Researcher: What surface does this nanobody cover on its target, the DUF4365 domain-containing protein of Rhizobium leguminosarum?

Target: MDVKSSQGTGNAALHYAAWQLSRKGWNVMLTARNSKGSDLFCSNDAETIMFGVQSKGLTKRDPVGLGTNLHNLRSDWWIITIKAKTDAPICYIMTLNEVKELCHHSDPTKSRNGVSSIWLQPAGYDQPQFKEAWHRFETLK

Starting binder: DVQLVESGGGLVQPGGSLRLSCAASESFFSDYYTAWYRQGPGEQRELVAVIMPDDSTAYADSVKGRFTISRDNAKNMVYLLMSNLRPEDTAVYYCNRGRGGPWGQGTQVTVSS

Here is the predicted structure of the unmutated complex.
């Protein structure tokens, strides 16, 4: 569980992202609970495009916890939703490569178990090219 | 082009089980989304289950808890294990990778009451 995420906040973000994708014309399916990969599967009506989405939800503009191992980050697309429990959530659409490129590794000498934590800071995700960039999924067509 | 061939269909009683197979001649299923679809008489083709490169799976609501998709990369096979079958599961079942490749002939599943 992310330091800044709860089950309720994560659920709100996930369902908001699914709703946004659905109303924009994607067929959306939720994946199995506790999946280590994607939270959503999306496809177009023509059945020529398929993609998975990792959803992360936050109540505020906070760092996103990514765990301790980059190899566990496996979904092709990421949607980060801040203000997830409000009337006006904000979504950032990023590829896996962008998440890996922009994340930060904490100093392992300052952790209790000597293991570096991986975080995606607001400065990494809160950029104009990612903000509400739902059109990026359409470039797959 | 990789050809996908469905097999394992048949006639089964309600409540029964059946395992469908999706074979590829030479493919890396681990690098592709692989989905099972079905089409009943007079109906549009619908997505039933998908397995993703990240090993995540998703299912249509109508089959959750009854169907299981799986992959065996050593055999280049994707399977659909169907349990507790119902008459409404009667359809031709197809597998596809969602890349605009050709649809196979499918495999008929008939659940007779």
């Amino acid at each position: 569980m992310d330091v800044k995420s709860s089950q309720g906040t994560g659920n709100a973000a996930l369902h908001y992202a699914a709703w946004q994708l659905s109303r924009k014309g994607w067929n959306v399916m939720l994946t199995a609970r506790n999946s280590k990969g994607s939270d959503l599967f999306c496809s177009n009506d023509a059945e020529t495009i398929m993609f998975g989405v990792q959803s992360k939800g936050l109540t505020k503009r906070d760092p996103v916890g990514l765990g301790t191992n980059l190899h566990n980050l496996r979904s092709d697309w990421w949607i980060i939703t801040i203000k997830a429990k409000t009337d006006a959530p904000i979504c950032y659409i990023m590829t896996l490569n962008e998440v890996k490129e922009l994340c930060h590794h904490s100093d392992p000498t300052k952790s209790r178990n000597g293991v570096s934590s991986i975080w995606l800071q607001p400065a990494g995700y809160d950029q104009p090219q990612f903000k509400e960039a739902w059109h990026r999924f359409e470039t797959l067509k | 082009d990789v050809q996908l061939v469905e097999s394992g269909g048949g006639l089964v009683q309600p409540g029964g089980s059946l395992r469908l197979s999706c074979a590829a001649s030479e493919s890396f299923f681990s690098d592709y989304y692989t989905a099972w679809y079905r089409q009943g008489p007079g109906e549009q083709r619908e997505l039933v289950a998908v397995i993703m490169p990240d090993d995540s799976t998703a299912y249509a609501d109508s089959v959750k808890g009854r169907f299981t998709i799986s992959r065996d990369n050593a055999k280049n096979m994707v399977y659909l294990l169907m349990s507790n079958l119902r008459p409404e599961d009667t359809a031709v079942y197809y597998c596809n990778r969602g890349r605009g490749g050709p649809w196979g002939q499918g495999t008929q599943v008939t659940v007779s009451s």

Modeller: It covers strands bearing the target's Met29, Phe41 and Met50, with loops around Ser38, Glu47 and Arg74. The binder's Tyr33, Leu47, Val50 and Met52 gather around target Phe41, while its CDR2 loop supplies several hydrogen bonds. Numbering is sequential along each chain, not an antibody scheme. All structures and binding changes here are predictions rather than measurements.

Researcher: The first candidate has P53I, D55M and T57F. Binder Pro53 grazes target Arg74, Asp55 forms a salt bridge with it, and Thr57 pairs backbones with target Ala32. Does it gain or lose affinity?

Modeller: It is predicted to lose a great deal. No reliable binding arrangement emerges, so I cannot assign the loss to any contact.

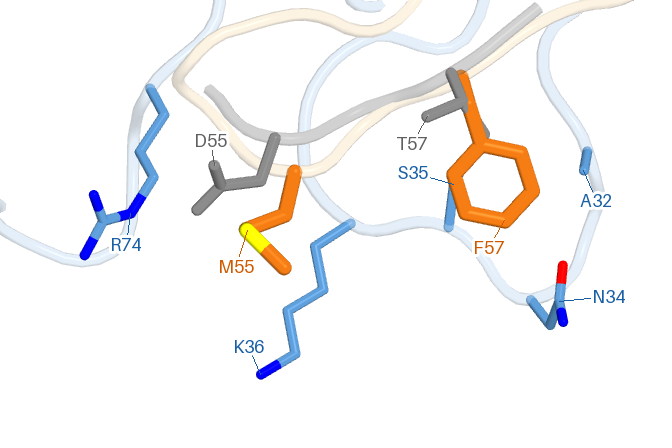
T57F and D55M near target Ala32 and Arg74, with old side chains gray, new ones orange and target residues blue. The close-ups each come from a single predicted structure, whose polar contacts are dashed; a bond that most other predictions lack is treated as absent in the text.

Researcher: Binder Ser56 touches target Thr31 and hydrogen-bonds to Ser38's backbone, while Gly98 skims target Glu47 through Met50. True or false: S56G with G98Y weakens binding.

Modeller: True, predicted binding is much weaker. Gly56 pairs backbones with target Lys36, and Tyr98 reaches target Phe41, Ser43, Glu47 and Met50. Some contacts disappear, including binder Tyr37's with Glu47, but the exchange does not clearly explain the drop.

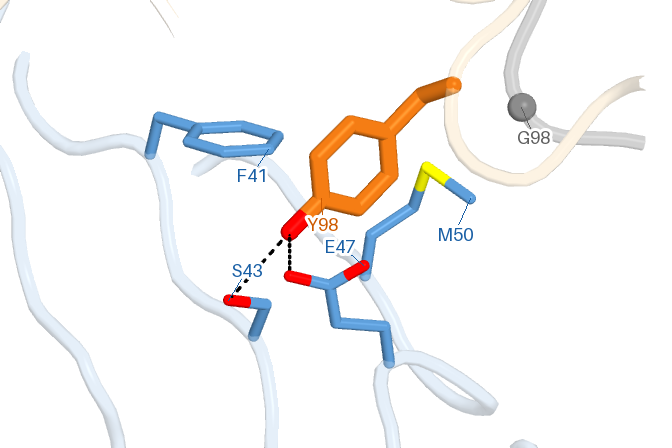
G98Y near target Phe41, Ser43, Glu47 and Met50, with the old binder laid onto the new pose.

Researcher: Take S56G, T57L and R99G. Ser56 and Thr57 have the contacts described, and binder Arg99 brushes target Glu47 and Thr48. My claim is that this binds better. Agree or disagree?

Modeller: Agree, it is predicted to, and it becomes the best design so far. Gly56 and Gly99 form backbone hydrogen bonds with target Lys36 and Glu47, respectively. Leu57 keeps the Ala32 bond and leans on target Ser35. Glycine may let the backbones approach more closely, though no substitution earns the credit alone.

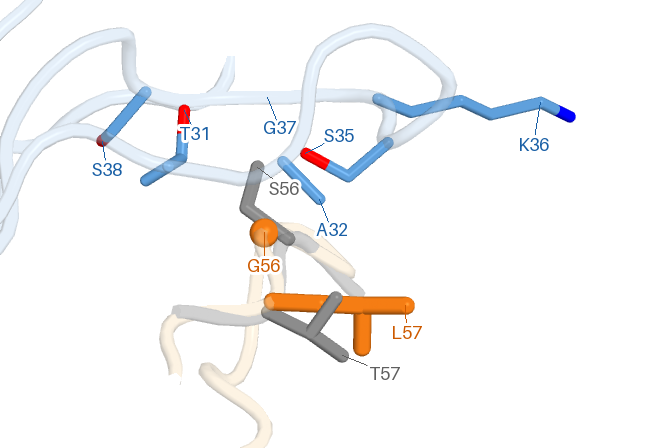
S56G and T57L beside target Thr31, Ala32, Ser35 and Lys36.

Researcher: On that design, Gly98 only grazes target Glu47 and Met50. Give me a call on G98Y: keep, cut or indifferent?

Modeller: Keep; predicted binding improves, so it carries forward. Tyr98 lies against target Phe41, Ser43, Glu47 and Met50 and hydrogen-bonds to Ser43. A ring with a hydroxyl plausibly suits this greasy patch with a polar rim. Context matters: the earlier Tyr98 candidate differs only in having Thr57 and Arg99.

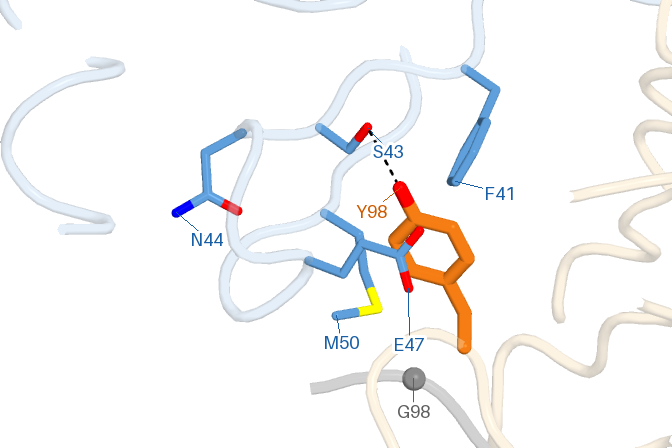
G98Y among target Phe41, Ser43, Glu47 and Met50.

Researcher: Tell me if G56F, L57I and Y98F compromise binding. The current residues hold the target's Lys36 backbone, Ala32 and Ser35, and the Phe41 patch, respectively.

Modeller: Yes, severely in the prediction, with no dependable placement of the binder. Position 56 may lack room for a ring, but that substitution is not isolated.

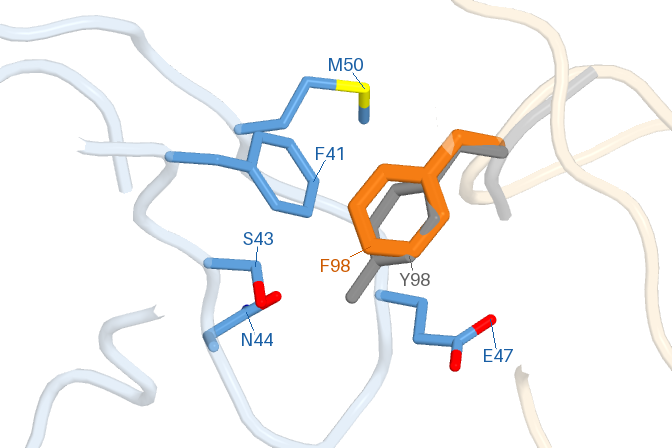
Y98F near target Phe41 and Ser43, with the variant laid onto the earlier pose.

Researcher: Do V50M, D54G and Y98F gain or lose affinity? Binder Val50 touches target Phe41, Tyr98 covers its patch, and Asp54 hydrogen-bonds to target Gly37, Ser38 and Arg74.

Modeller: Computed affinity falls sharply, and no convincing complex forms. Removing hydrogen-bonding groups at both 54 and 98 is one possible cause.

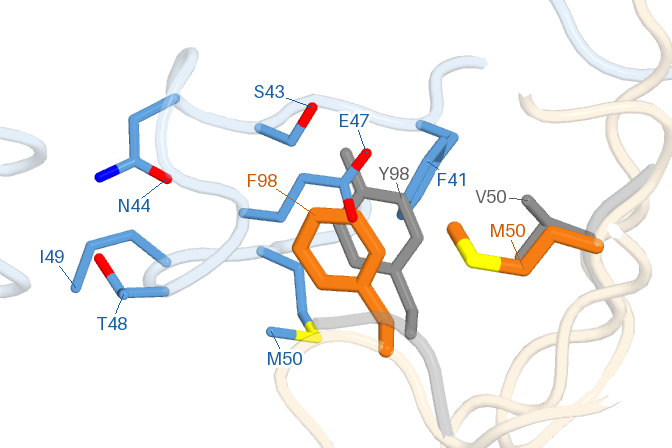
Y98F and V50M near target Phe41, Ser43 and Met50, overlaid on the earlier pose.

Researcher: True or false: Y98T alone, replacing the ring against target Phe41, Ser43, Glu47 and Met50, makes a weaker binder.

Modeller: True, it is predicted to be far weaker. Thr98 retains only Met50, and binder Ala58 loses target Phe41. Threonine seems too short to span the patch or deliver its hydroxyl to Ser43.

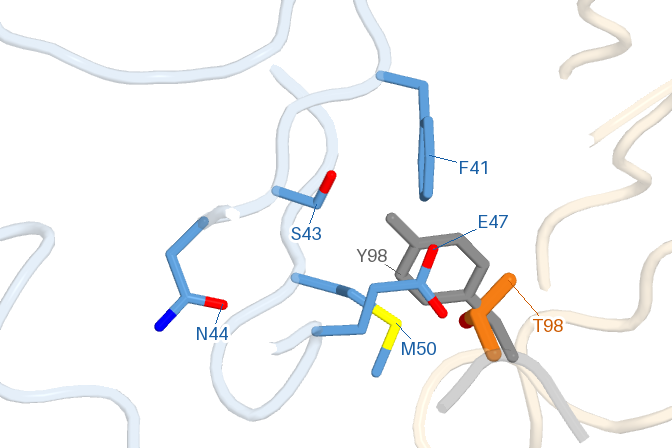
Y98T facing target Phe41, Ser43 and Met50.

Researcher: Claim: D55T, at the binder's salt bridge to target Arg74, beats the best design so far. Agree or disagree?

Modeller: Disagree; modelled binding is worse. Thr55 instead hydrogen-bonds to the backbone of target Lys36, which apparently does not repay the lost charge pairing in this design.

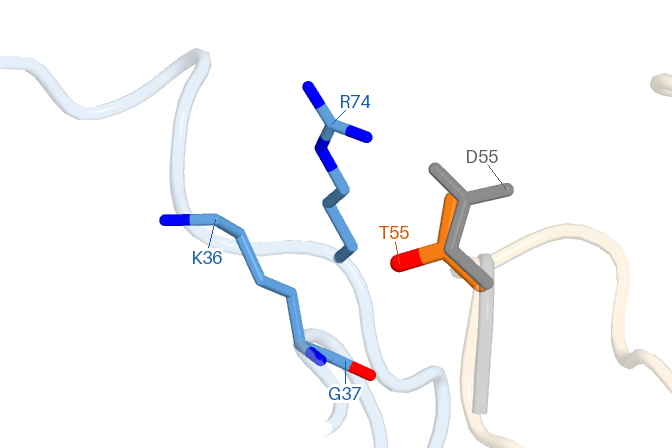
D55T near target Lys36, Gly37 and Arg74.

Researcher: Binder Val50 and Ala58 both touch target Phe41, and Ala58 also meets target Met29. Keep, cut or indifferent on V50M with A58W?

Modeller: Cut; predicted binding worsens greatly, and the binder has no trustworthy position. Both side chains grow, so crowding around Phe41 is a reasonable guess.

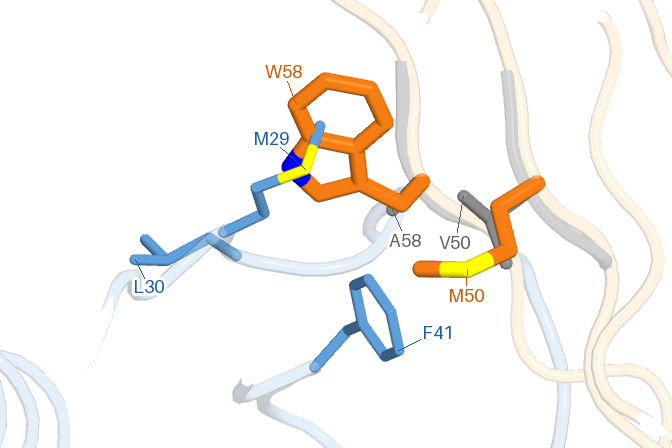
A58W and V50M near target Met29 and Phe41, overlaid on the earlier pose.

Researcher: Asp31 and Thr34, in the binder's CDR1, make no lasting target contact. Do D31G and T34N compromise binding?

Modeller: No, they strengthen predicted binding, and both join the best design so far. Neither new residue steadily touches the target, and binder Asp55 even loses its salt bridge. The contacts do not explain the gain; a change in loop shape might.

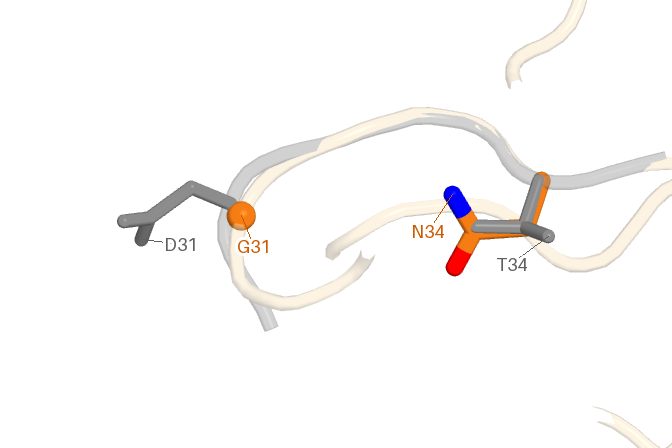
D31G and T34N, with no target residue close enough to draw.

Researcher: Does Y98F with G99R gain or lose affinity? Tyr98 still covers its patch and bonds to target Ser43, while Gly99 now just brushes target Glu47.

Modeller: It loses much of its predicted affinity. Phe98 keeps target Phe41, Glu47 and Met50 but not Ser43. Arg99 touches Met50 and bonds to target Thr48's backbone. The missing hydroxyl could matter, as could arginine beside a ring at 98, a pairing that also fares poorly in the second candidate.

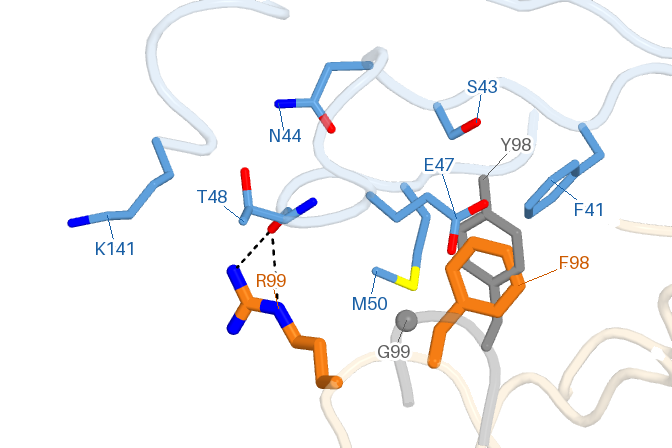
Y98F and G99R near target Phe41, Ser43, Thr48 and Met50.

Researcher: True or false: G56A, Y59T and Y98Q weaken binding. Gly56 bonds to target Lys36, binder Tyr59 skims target Met29 and Ala32, and Tyr98 fills its patch.

Modeller: True, by a wide predicted margin. Ala56 trades the Lys36 bond for contact with target Thr31 and Ser38, Thr59 grazes Met29, and Gln98 keeps only target Met50. Losing the ring probably contributes, and CDR2 may also shift.

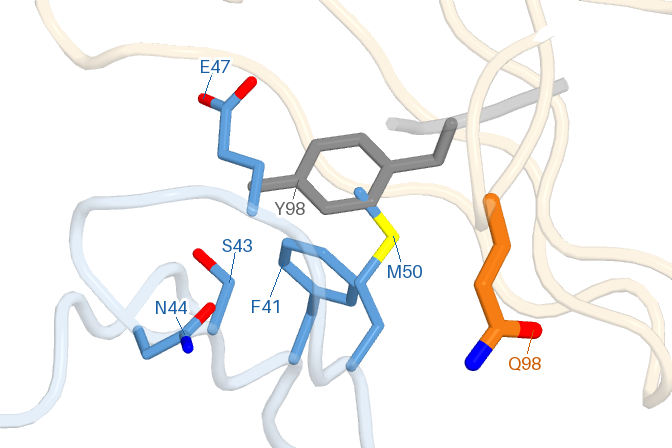
Y98Q beside target Phe41, Ser43 and Met50.

Researcher: Asp55 now lightly touches target Ser35 and Lys36, as Gly99 does target Glu47. I claim D55T with G99N binds better. Agree?

Modeller: Disagree; it is expected to bind far worse. Thr55 keeps those faint contacts, Asn99 brushes target Thr48, and binder Tyr37 loses a hydrogen bond to Glu47. A side chain at 99 may disturb that edge, although D55T is unfavorable alone in an earlier design.

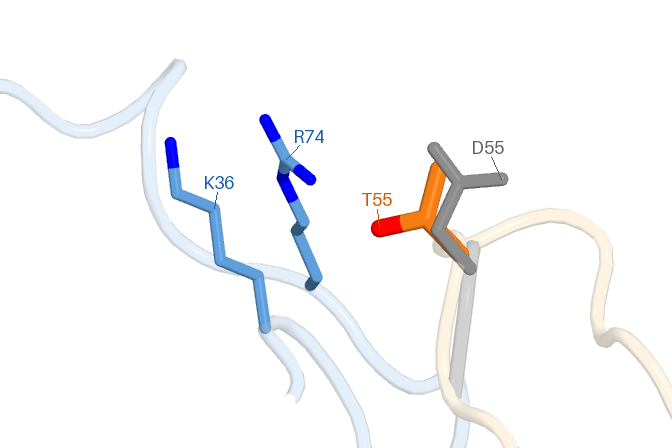
D55T beside target Lys36 and Arg74.

Researcher: What is your call on D54S with L57T? Asp54 sits against target Gly37, Ser38 and Arg74, bonding to Ser38 and Ser75. Leu57 meets target Ala32 and Ser35.

Modeller: Cut; computed binding drops steeply. Ser54 keeps only the Arg74 contact, and Thr57 holds Ala32 but releases Ser35. Serine probably cannot reproduce the carboxylate's hydrogen-bond network, though either substitution could contribute.

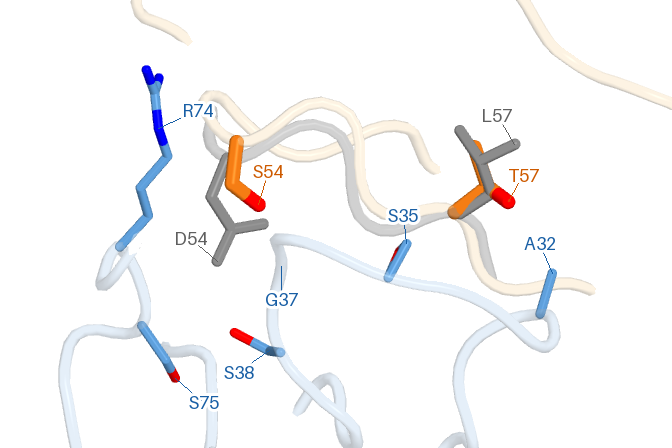
D54S and L57T near target Ala32, Ser35, Ser38 and Arg74.

Researcher: Tell me if Y98V compromises binding, given tyrosine's hold on target Phe41, Ser43, Glu47 and Met50.

Modeller: Yes, predicted binding is worse. Val98 retains Phe41, Glu47 and Met50 but loses Ser43. Keeping more nonpolar contact may explain why the penalty is milder than threonine's, although the parent designs differ.

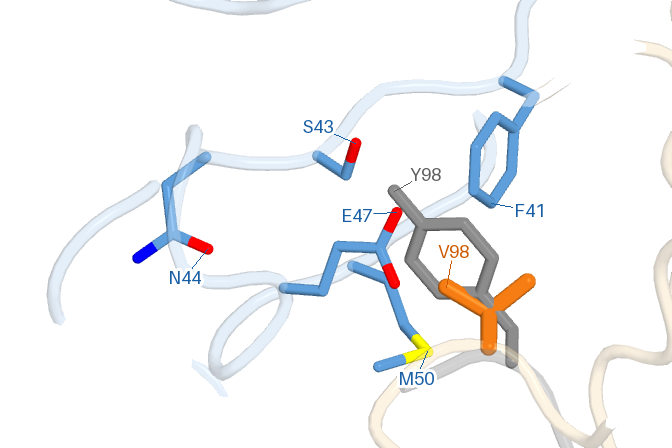
Y98V facing target Phe41, Ser43, Glu47 and Met50.

Researcher: Do D54G, D55P and G99D gain or lose affinity? Asp54 bonds to target Ser38 and Ser75, while Asp55 and Gly99 make only glancing contacts.

Modeller: They lose heavily in the prediction, leaving no credible docking. Glycine removes the carboxylate, proline constrains the loop, and Asp99 could repel target Glu47. Any of these might be responsible.

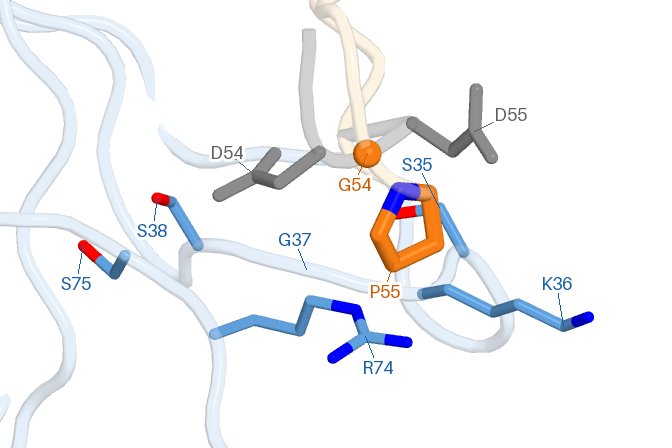
D54G and D55P near target Ser38, Arg74 and Ser75, overlaid on the earlier pose.

Researcher: True or false: N34I, M52S and Y98W weaken binding. Binder Asn34 has no steady partner, Met52 rests on target Ser38 and Phe41, and Tyr98 occupies its patch.

Modeller: True, modelled binding is much weaker. Ile34 has no steady partner either, and Ser52 keeps only Phe41. Trp98 touches target Phe41, Cys42, Ser43 and Met50 without the hydrogen bond, while binder Tyr33 loses target Met50 and Phe51. The larger ring or the smaller residue at 52 may unsettle the central packing.

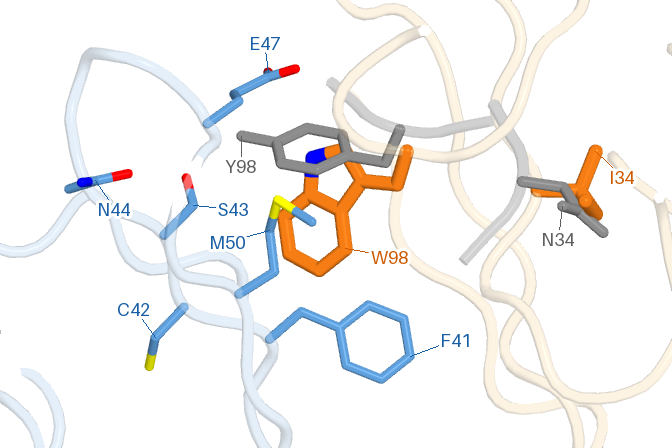
Y98W and N34I with target Phe41, Cys42, Ser43 and Met50.

Researcher: Claim: G56E, L57V and Y59K improve binding. The present residues bond to target Lys36, hold target Ala32 and Ser35, and graze target Met29 and Ala32, respectively. Agree or disagree?

Modeller: Disagree; predicted binding is far worse, with no reliable structure to inspect. That fits a preference for glycine at 56 without proving it.

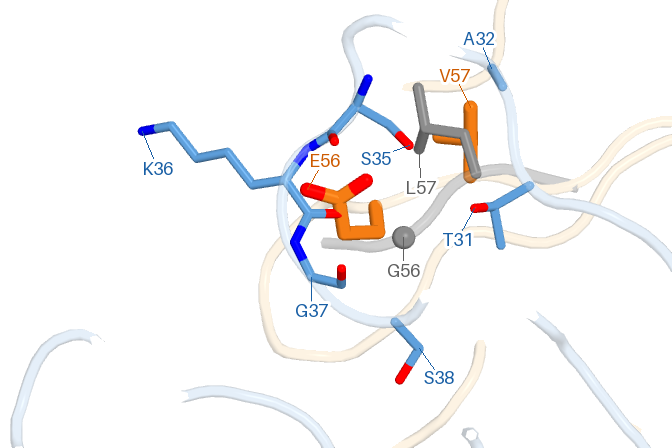
G56E and L57V near target Ala32, Ser35 and Lys36, overlaid on the earlier pose.

Researcher: Which design is best overall?

Modeller: The one carrying D31G, T34N, S56G, T57L, G98Y and R99G. It has a confidently modelled interface and is predicted to bind far better than the start.

Final binder: DVQLVESGGGLVQPGGSLRLSCAASESFFSGYYNAWYRQGPGEQRELVAVIMPDDGLAYADSVKGRFTISRDNAKNMVYLLMSNLRPEDTAVYYCNRYGGGPWGQGTQVTVSS

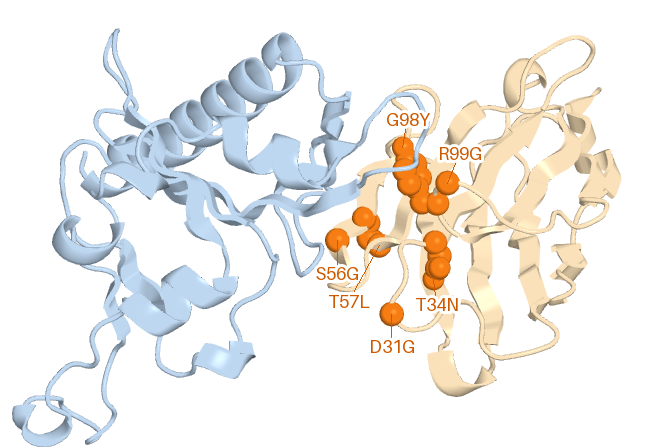
The final complex, with the target pale blue, the binder pale orange and side chains that differ from the start as orange spheres.

Researcher: What does this target want from a binder?

Modeller: The predictions favor nonpolar cover over the target's Met29, Phe41 and Met50, supplied by binder Tyr33, Leu47, Val50, Met52, Ala58 and Tyr98. Position 98 has the clearest evidence: tyrosine both spans the patch and bonds to target Ser43, and threonine or valine alone does worse. Its benefit appears with Leu57 and Gly99 in place.

Along the target's loops, they favor hydrogen bonds from binder Asp54, Tyr37 and the backbones of Gly56 and Leu57. Asp55 is preferred to threonine, though its salt bridge is dispensable. Binder Gly31 and Asn34 help as a pair without steady contact.

They disfavor enlarging binder positions 50 and 58 together, shortening Asp54, or adding side chains at 56 and 99. Those warnings come from combined substitutions, so each is less certain than the preference for Tyr98.